Biochemist: What surface does this minibinder cover on its target, a DUF1853 domain-containing protein from Neisseriaceae?

The target sequence is MNFALDAIWWRLSNPHIRALASVLVAPALWRTGRELSVRELLGERGFRYLLDLDDNKSFRLPENVGNPLLGKYAENLLAFWLANAPHSRLLGRNVQLFNLKNQLVGELDFVAQLNGRIYHIELACKYFGAYDGQPENMVGLNSQDNLLNKIDKLNQQLNYSQNPAGQQALANLGVNAAEVQCVSVVRGMGFSHSGSLKNVRYAENAWTGVLLNHLQQIDFKNKKFYRLPKNQFLAPARVSCSLVVDWDKIGEQSGLIAEVVQRPDGYFHEIQRFMLI

The starting binder is MSDDDKVFYIDLDENALKRLYNIYVRVLAEDMTLEELARELNDAFPGVNFRRREDGSFYIEDDDGYRVDFLPSDTPEDILVQIFLYNYMYNEDR

This is the structural model for those sequences.
Amino acid sequence: MNFALDAIWWRLSNPHIRALASVLVAPALWRTGRELSVRELLGERGFRYLLDLDDNKSFRLPENVGNPLLGKYAENLLAFWLANAPHSRLLGRNVQLFNLKNQLVGELDFVAQLNGRIYHIELACKYFGAYDGQPENMVGLNSQDNLLNKIDKLNQQLNYSQNPAGQQALANLGVNAAEVQCVSVVRGMGFSHSGSLKNVRYAENAWTGVLLNHLQQIDFKNKKFYRLPKNQFLAPARVSCSLVVDWDKIGEQSGLIAEVVQRPDGYFHEIQRFMLI
Amino acid sequence: MSDDDKVFYIDLDENALKRLYNIYVRVLAEDMTLEELARELNDAFPGVNFRRREDGSFYIEDDDGYRVDFLPSDTPEDILVQIFLYNYMYNEDR
């Protein structure tokens, strides 16, 4: 158990703020070697700002319309943060890149200023599982996406601001490409039969869970569970007792399932996560 | 790095983290005053000083003189979560 991270989510109650906190502070799933640090992304006053947002009963996430897909939801959270946090300023989002023939050749997720420094930020938020936990076998719940392809694509995207089309797009924002640091924000979880990931491509403290299929017989006696809706994948579950079920109510549909236990605040909190396939 | 660029870090080993977490659980289960919290923290972590200003607010200062100030409105819970965050950021930067 990471006591520091657990304490953070135990304090936060608003589901959107809990998800935002995960985008800001959760460990990477895989290493790019160009990670934006938690300190730089969150900022020295950032957690106090999160507490203020969590305590504000009138808070609404501005772009949470139409039940966005998980990736768009995570993007909306990070966009909100970059535009509103005390140490940050959002300079561009989804910045389209055009070549000399005016053809679309790429996109930058974010261009932002943090503590006076300008960053090109690429966001990836992925949930992959494989029986053996090896990167070449890792696939998502509902797609043929595989981890190695996502790693390669992200590595390419991290360079987009420095090619001629990217330099022009940055210049249109009033930004000198030579002053930009290209960084990644990688979030999500990896699932394996053992619940561990042992490969140099994974980040050391990556969040992990247990991969199950419907044919496995596991003793879940006296355990409580919660099936995560997609907009709750980002953070550890925190749910009222009315949403908590025994395993026999989970069914066979693929998805992410939290094992939860009741804490002194009266809520059930996640202690383990499963990918059911 | 200049003094203006210094950021406070709290380096806690696993036993210290468990001790701090147990204090956190007590804060969530009980009404603990800021004075009681300060005594608990100073007893648990003699190398780091938890001090109270005249306005009742806290600050922490390590033996190297790095300092973090808390607001008068910060509760014991708010103080502890911020300490956990500083420790987490320390480990991420290493």

Structural biologist: Its first and third helices cover a mostly helical patch, with the target's Phe3, Ala7, Ile8, Trp10, Leu42 and Phe47 bordered by Arg11, Arg39 and Arg48. All structures and binding effects here are computed, not measured. Each variant is compared with the template, the best design so far.

Biochemist: What comes of tryptophan in place of the binder's Tyr24, in the first helix, with proline in place of Asp69, in a strand?

Structural biologist: Predicted binding is reduced. Tryptophan still lies against the target's Ala7 and Trp10, but loses tyrosine's hydrogen bond to the Ala7 backbone. Position 69 has no lasting target contact, though proline could distort its strand, so either mutation may be responsible.

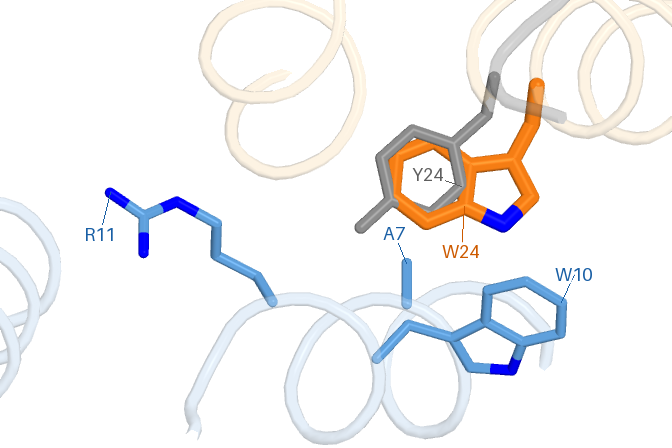
Tryptophan in place of Tyr24 near Ala7, Trp10 and Arg11, with the old side chain gray, the new one orange and target residues blue. Each close-up shows one of several predicted models, with close polar atoms joined by dashes; the text goes by what most predictions agree on, which may be fewer bonds.

Biochemist: And glutamate in place of Met89 with phenylalanine in place of Glu92, in the third helix?

Structural biologist: Computed binding falls sharply. Met89 rests against the target's Arg39, while Glu92 only grazes Asn205. The variant has no reliable bound arrangement, so contacts cannot explain the loss.

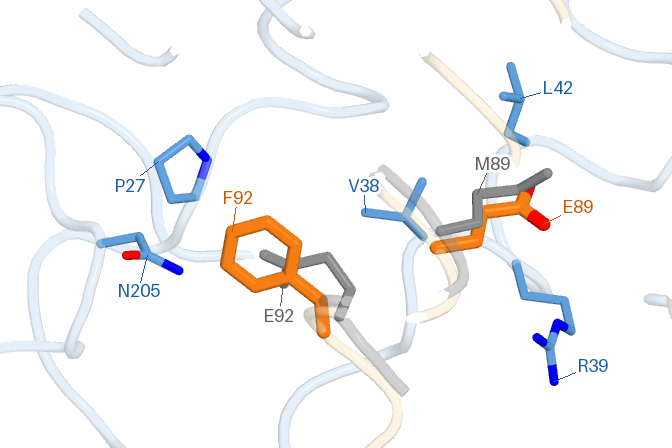
Glutamate in place of Met89 and phenylalanine in place of Glu92, near the target's Val38, Arg39 and Asn205.

Biochemist: What about isoleucine in place of Leu85 and glutamate in place of Asp93, along that helix?

Structural biologist: Predicted binding is improved, and this becomes the template. Isoleucine keeps leucine's hydrophobic partners on the target, Ile8, Leu42 and Phe47. The longer glutamate retains the salt bridge to Arg39 and adds packing against it. The binder's Val81 and Gln82 also reach the target's Leu51. The fit may be closer, but neither mutation alone can be credited.

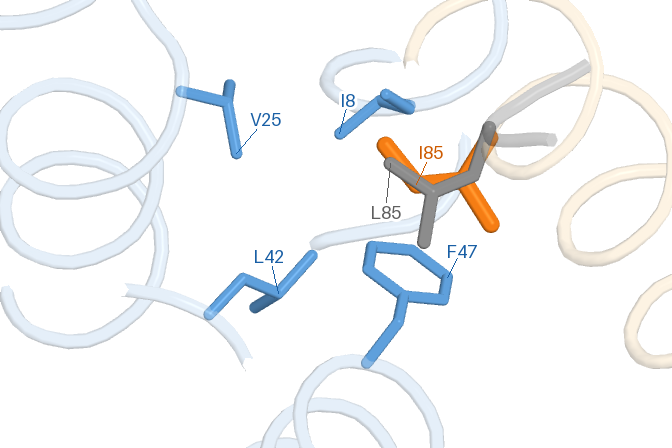
Isoleucine in place of Leu85, beside the target's Ile8, Leu42 and Phe47.

Biochemist: Suppose we put arginine in place of Tyr86 and isoleucine in place of the new Glu93?

Structural biologist: Predicted binding is essentially unchanged, so the template stays. Isoleucine gives up the target's Arg39, while arginine forms a salt bridge with its Glu44, which tyrosine only brushes. One ion pair may compensate for the other.

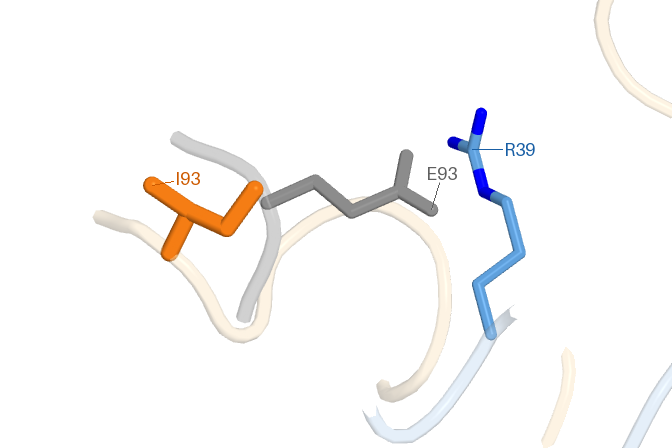
Isoleucine in place of Glu93, near the target's Arg39.

Biochemist: How about alanine in place of Tyr21, in the first helix, and isoleucine in place of Val81, in the third?

Structural biologist: That variant is predicted to bind much more weakly. Tyr21 spans the target's Phe3, Asp6 and Trp10 and hydrogen-bonds to Asp6, whereas alanine reaches only Phe3. Isoleucine keeps Arg11 and Phe47 but loses Ile8 and Leu51. I suspect the missing ring, though both mutations remove contacts.

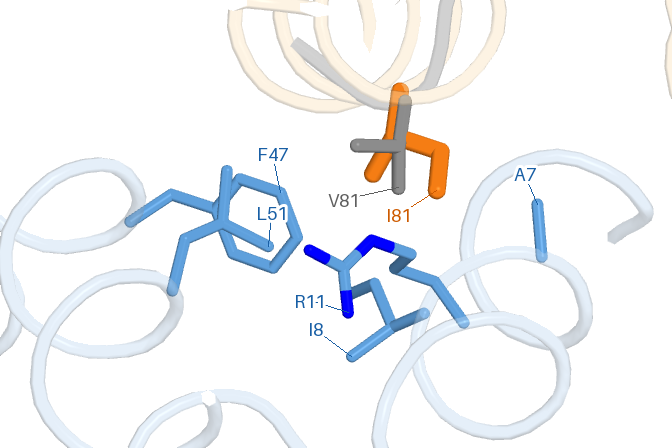
Isoleucine in place of Val81, among the target's Ile8, Arg11, Phe47 and Leu51.

Biochemist: What happens with threonine in place of Phe8, in a loop, and leucine in place of Phe84, in the third helix?

Structural biologist: The pair is predicted to be harmless, with no gain. Phe8 scarcely meets the target, and threonine makes no lasting contact. Phe84 covers the target's Phe3, Ala4 and Ala7, while leucine keeps only Ala4. A smaller hydrophobic side chain seems tolerable, perhaps helped by the binder's Val81 reaching Ala7.

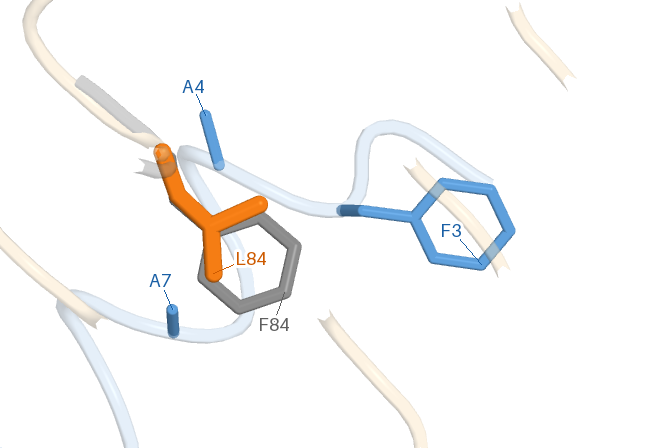
Leucine in place of Phe84, near the target's Phe3, Ala4 and Ala7.

Biochemist: And tyrosine in place of Phe84, with serine in place of Asp78 in the same helix?

Structural biologist: The modelled interaction gets far weaker. Serine drops aspartate's salt bridge to the target's Arg11. Tyrosine keeps Ala4 and Ala7 but loses Phe3, and the binder's Tyr21 stops packing against Asp6. Both the lost charge and the added hydroxyl could matter.

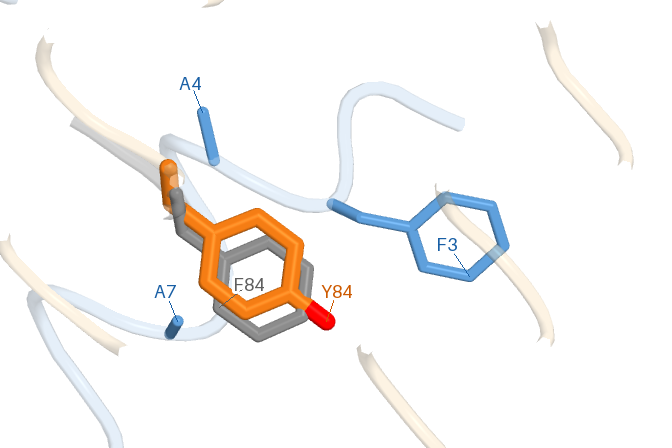
Tyrosine in place of Phe84, with the target's Phe3, Ala4 and Ala7.

Biochemist: What do isoleucine in place of Val7, in a loop, and methionine in place of Tyr88, in the third helix, do?

Structural biologist: Computed binding goes down. Either residue at position 7 touches the target's Arg39. Tyr88 sits against the target's Leu5, Val25 and Val38, hydrogen-bonding to the Val25 backbone. Methionine trades Val38 for Ile8 and has no hydroxyl for that bond, a plausible reason for the decline.

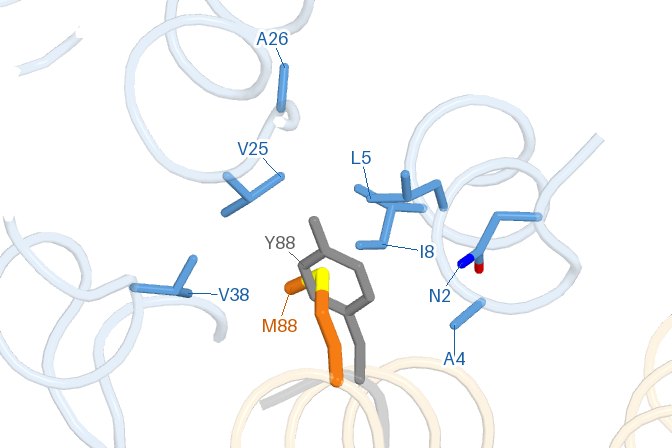
Methionine in place of Tyr88, among the target's Leu5, Ile8, Val25 and Val38.

Biochemist: What about tryptophan in place of Phe84 and glutamine in place of Glu93?

Structural biologist: Predicted binding is greatly reduced. Neutral glutamine loses the salt bridge to the target's Arg39. Tryptophan holds Ala4 and Ala7 but not Phe3, and the binder's Tyr21 and Tyr24 lose hydrogen bonds to Asp6 and Ala7. The larger ring may be displacing the first helix.

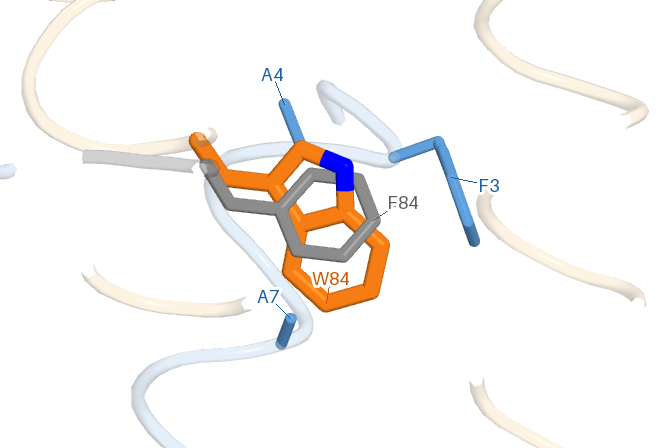
Tryptophan in place of Phe84, beside the target's Phe3, Ala4 and Ala7.

Biochemist: Take tyrosine in place of Phe84 with valine in place of Tyr88.

Structural biologist: Together they are predicted to be very harmful. Tyr84 contacts only the target's Ala7. Short valine keeps Leu5 and Val38 but loses both the packing and the hydrogen bond with the target's Val25. The binder's Tyr21 also lets go of Phe3 and Asp6, so both helices appear affected.

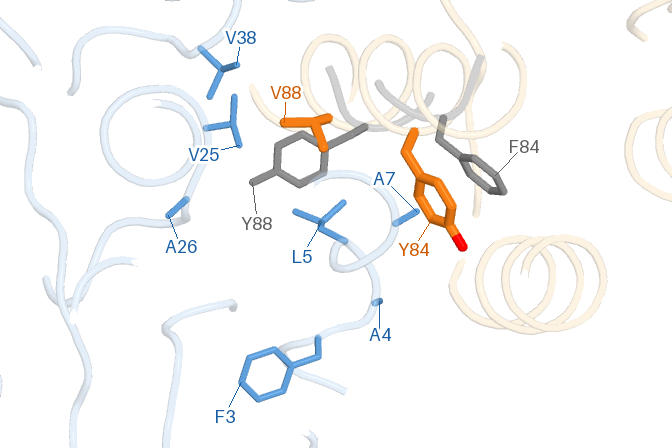
Valine in place of Tyr88 and tyrosine in place of Phe84, near the target's Phe3, Leu5, Ala7, Val25 and Val38.

Biochemist: How does lysine in place of Phe84 fare, with methionine in place of Glu92?

Structural biologist: Computed binding drops steeply. The binder shifts on the target, and lysine leaves Phe3, Ala4 and Ala7 for Asp6, probably because a charge suits that nonpolar patch poorly. Methionine settles against the target's Val38, but the binder's Lys18 and Tyr21 lose Phe3.

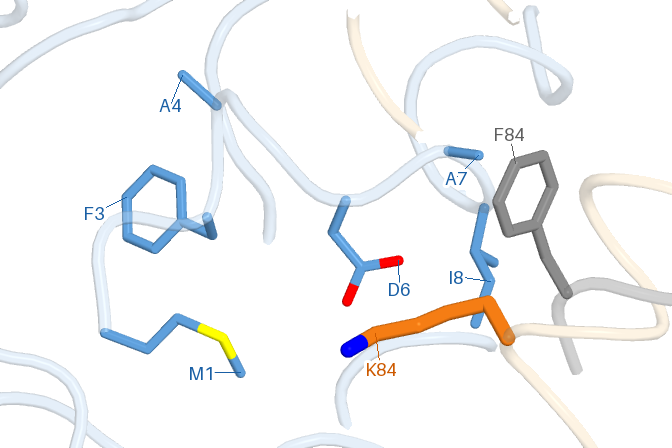
Lysine in place of Phe84, near the target's Phe3, Ala4, Asp6 and Ala7.

Biochemist: And methionine in place of Phe8 with histidine in place of Tyr24?

Structural biologist: Predicted binding is about the same. Met8 has no persistent target contact. Histidine preserves packing with the target's Ala7 and Trp10, without the template's hydrogen bonds to the Ala7 and Arg11 backbone. Those bonds look dispensable, so their absence alone is unlikely to explain the earlier Trp24 result.

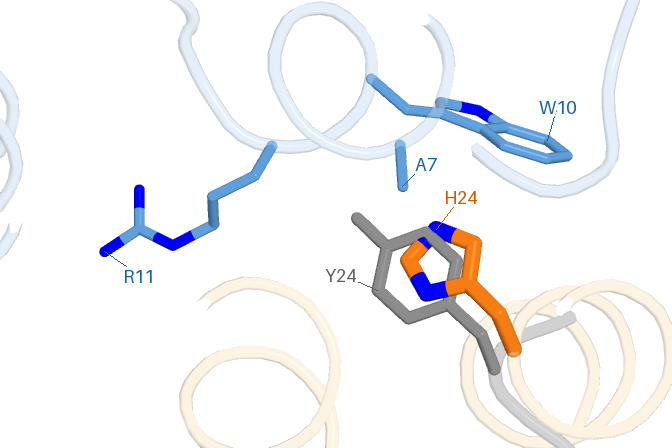
Histidine in place of Tyr24, beside the target's Ala7, Trp10 and Arg11.

Biochemist: What of phenylalanine in place of Met1, at the binder's terminus, with tyrosine in place of Phe84?

Structural biologist: This variant is predicted to bind far more weakly. The new phenylalanine gains a contact with the target's Arg45, where methionine has none. Tyr84 again loses Phe3, and the binder's Tyr21 loses Asp6. Leu84 also lacks Phe3 but leaves the Asp6 contact intact, so disturbing Tyr21 may explain more. Three different pairings implicate tyrosine at 84, though none isolates it.

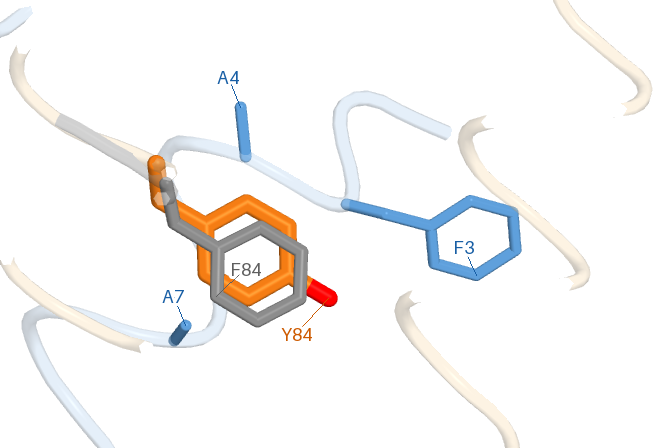
Tyrosine in place of Phe84, near the target's Phe3, Ala4 and Ala7.

Biochemist: Consider valine in place of Glu77, in the third helix, with isoleucine in place of Val81.

Structural biologist: Computed binding holds roughly level. Valine still touches the target's Arg11 without glutamate's salt bridge, while the binder's Asp78 keeps its own. Isoleucine exchanges Ile8 and Leu51 for Ala7. Its tolerance here points toward Ala21 as the cause of the earlier loss.

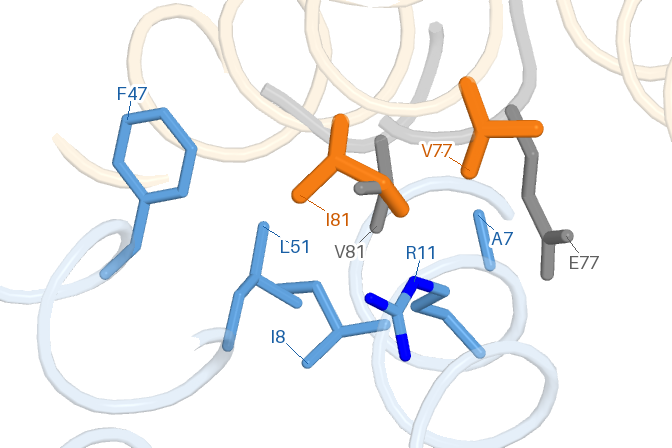
Isoleucine in place of Val81 and valine in place of Glu77, near the target's Ala7, Arg11 and Phe47.

Biochemist: What about lysine in place of Leu28, in the first helix, and lysine in place of Ser73, in a loop?

Structural biologist: The modelled interaction gets stronger, making this the template. Like leucine, Lys28 lies against the target's Trp10, and it adds a hydrogen bond to that residue's backbone. Ser73 has no regular partner, whereas Lys73 forms a salt bridge with the target's Asp52. These additions apparently outweigh its closeness to the positive Arg48 and the loss of the binder's Glu77 salt bridge, though their shares are unknown.

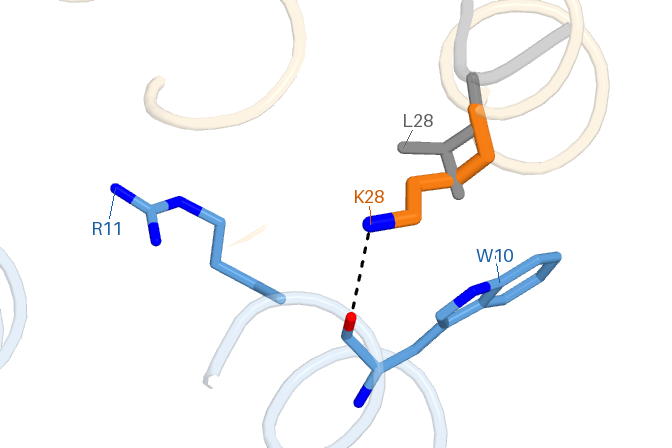
Lysine in place of Leu28, beside the target's Trp10 and Arg11.

Biochemist: Which design is best overall?

Structural biologist: That one, carrying Lys28, Lys73, Ile85 and Glu93. Its interface is confidently modelled, and its predicted binding is greatly improved over the start.

Its sequence is MSDDDKVFYIDLDENALKRLYNIYVRVKAEDMTLEELARELNDAFPGVNFRRREDGSFYIEDDDGYRVDFLPKDTPEDILVQIFIYNYMYNEER

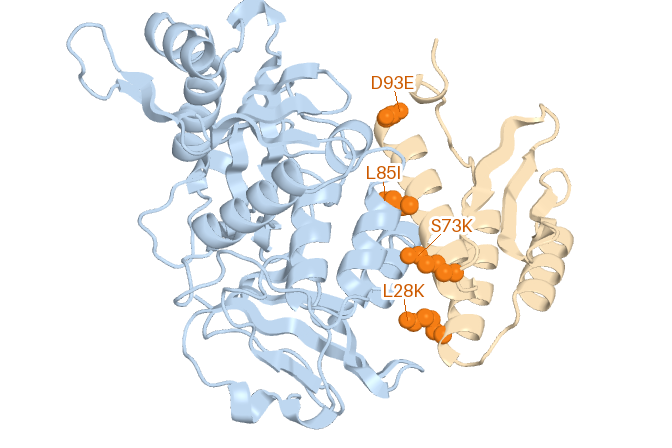
The final complex, with the target pale blue, the binder pale orange and side chains that differ from the start as orange spheres.

Biochemist: So what does this target want from a binder?

Structural biologist: The predictions favor a hydrophobic center, with phenylalanine or leucine at binder position 84, valine or isoleucine at 81, and isoleucine at 85. Around it, they favor Tyr21 and Tyr88, whose rings pack while their hydroxyls bond to the target's Asp6 and Val25 backbone, and tyrosine or histidine at 24.

At the rim, they favor Asp74, Asp78 and Glu93 opposite the target's Arg48, Arg11 and Arg39, with Lys28 at Trp10 and Lys73 at Asp52. Although every mutation comes paired, the predictions argue against larger or charged residues at 84, shrinking Tyr21, replacing Tyr88 with methionine or valine, and combining Glu89 with Phe92.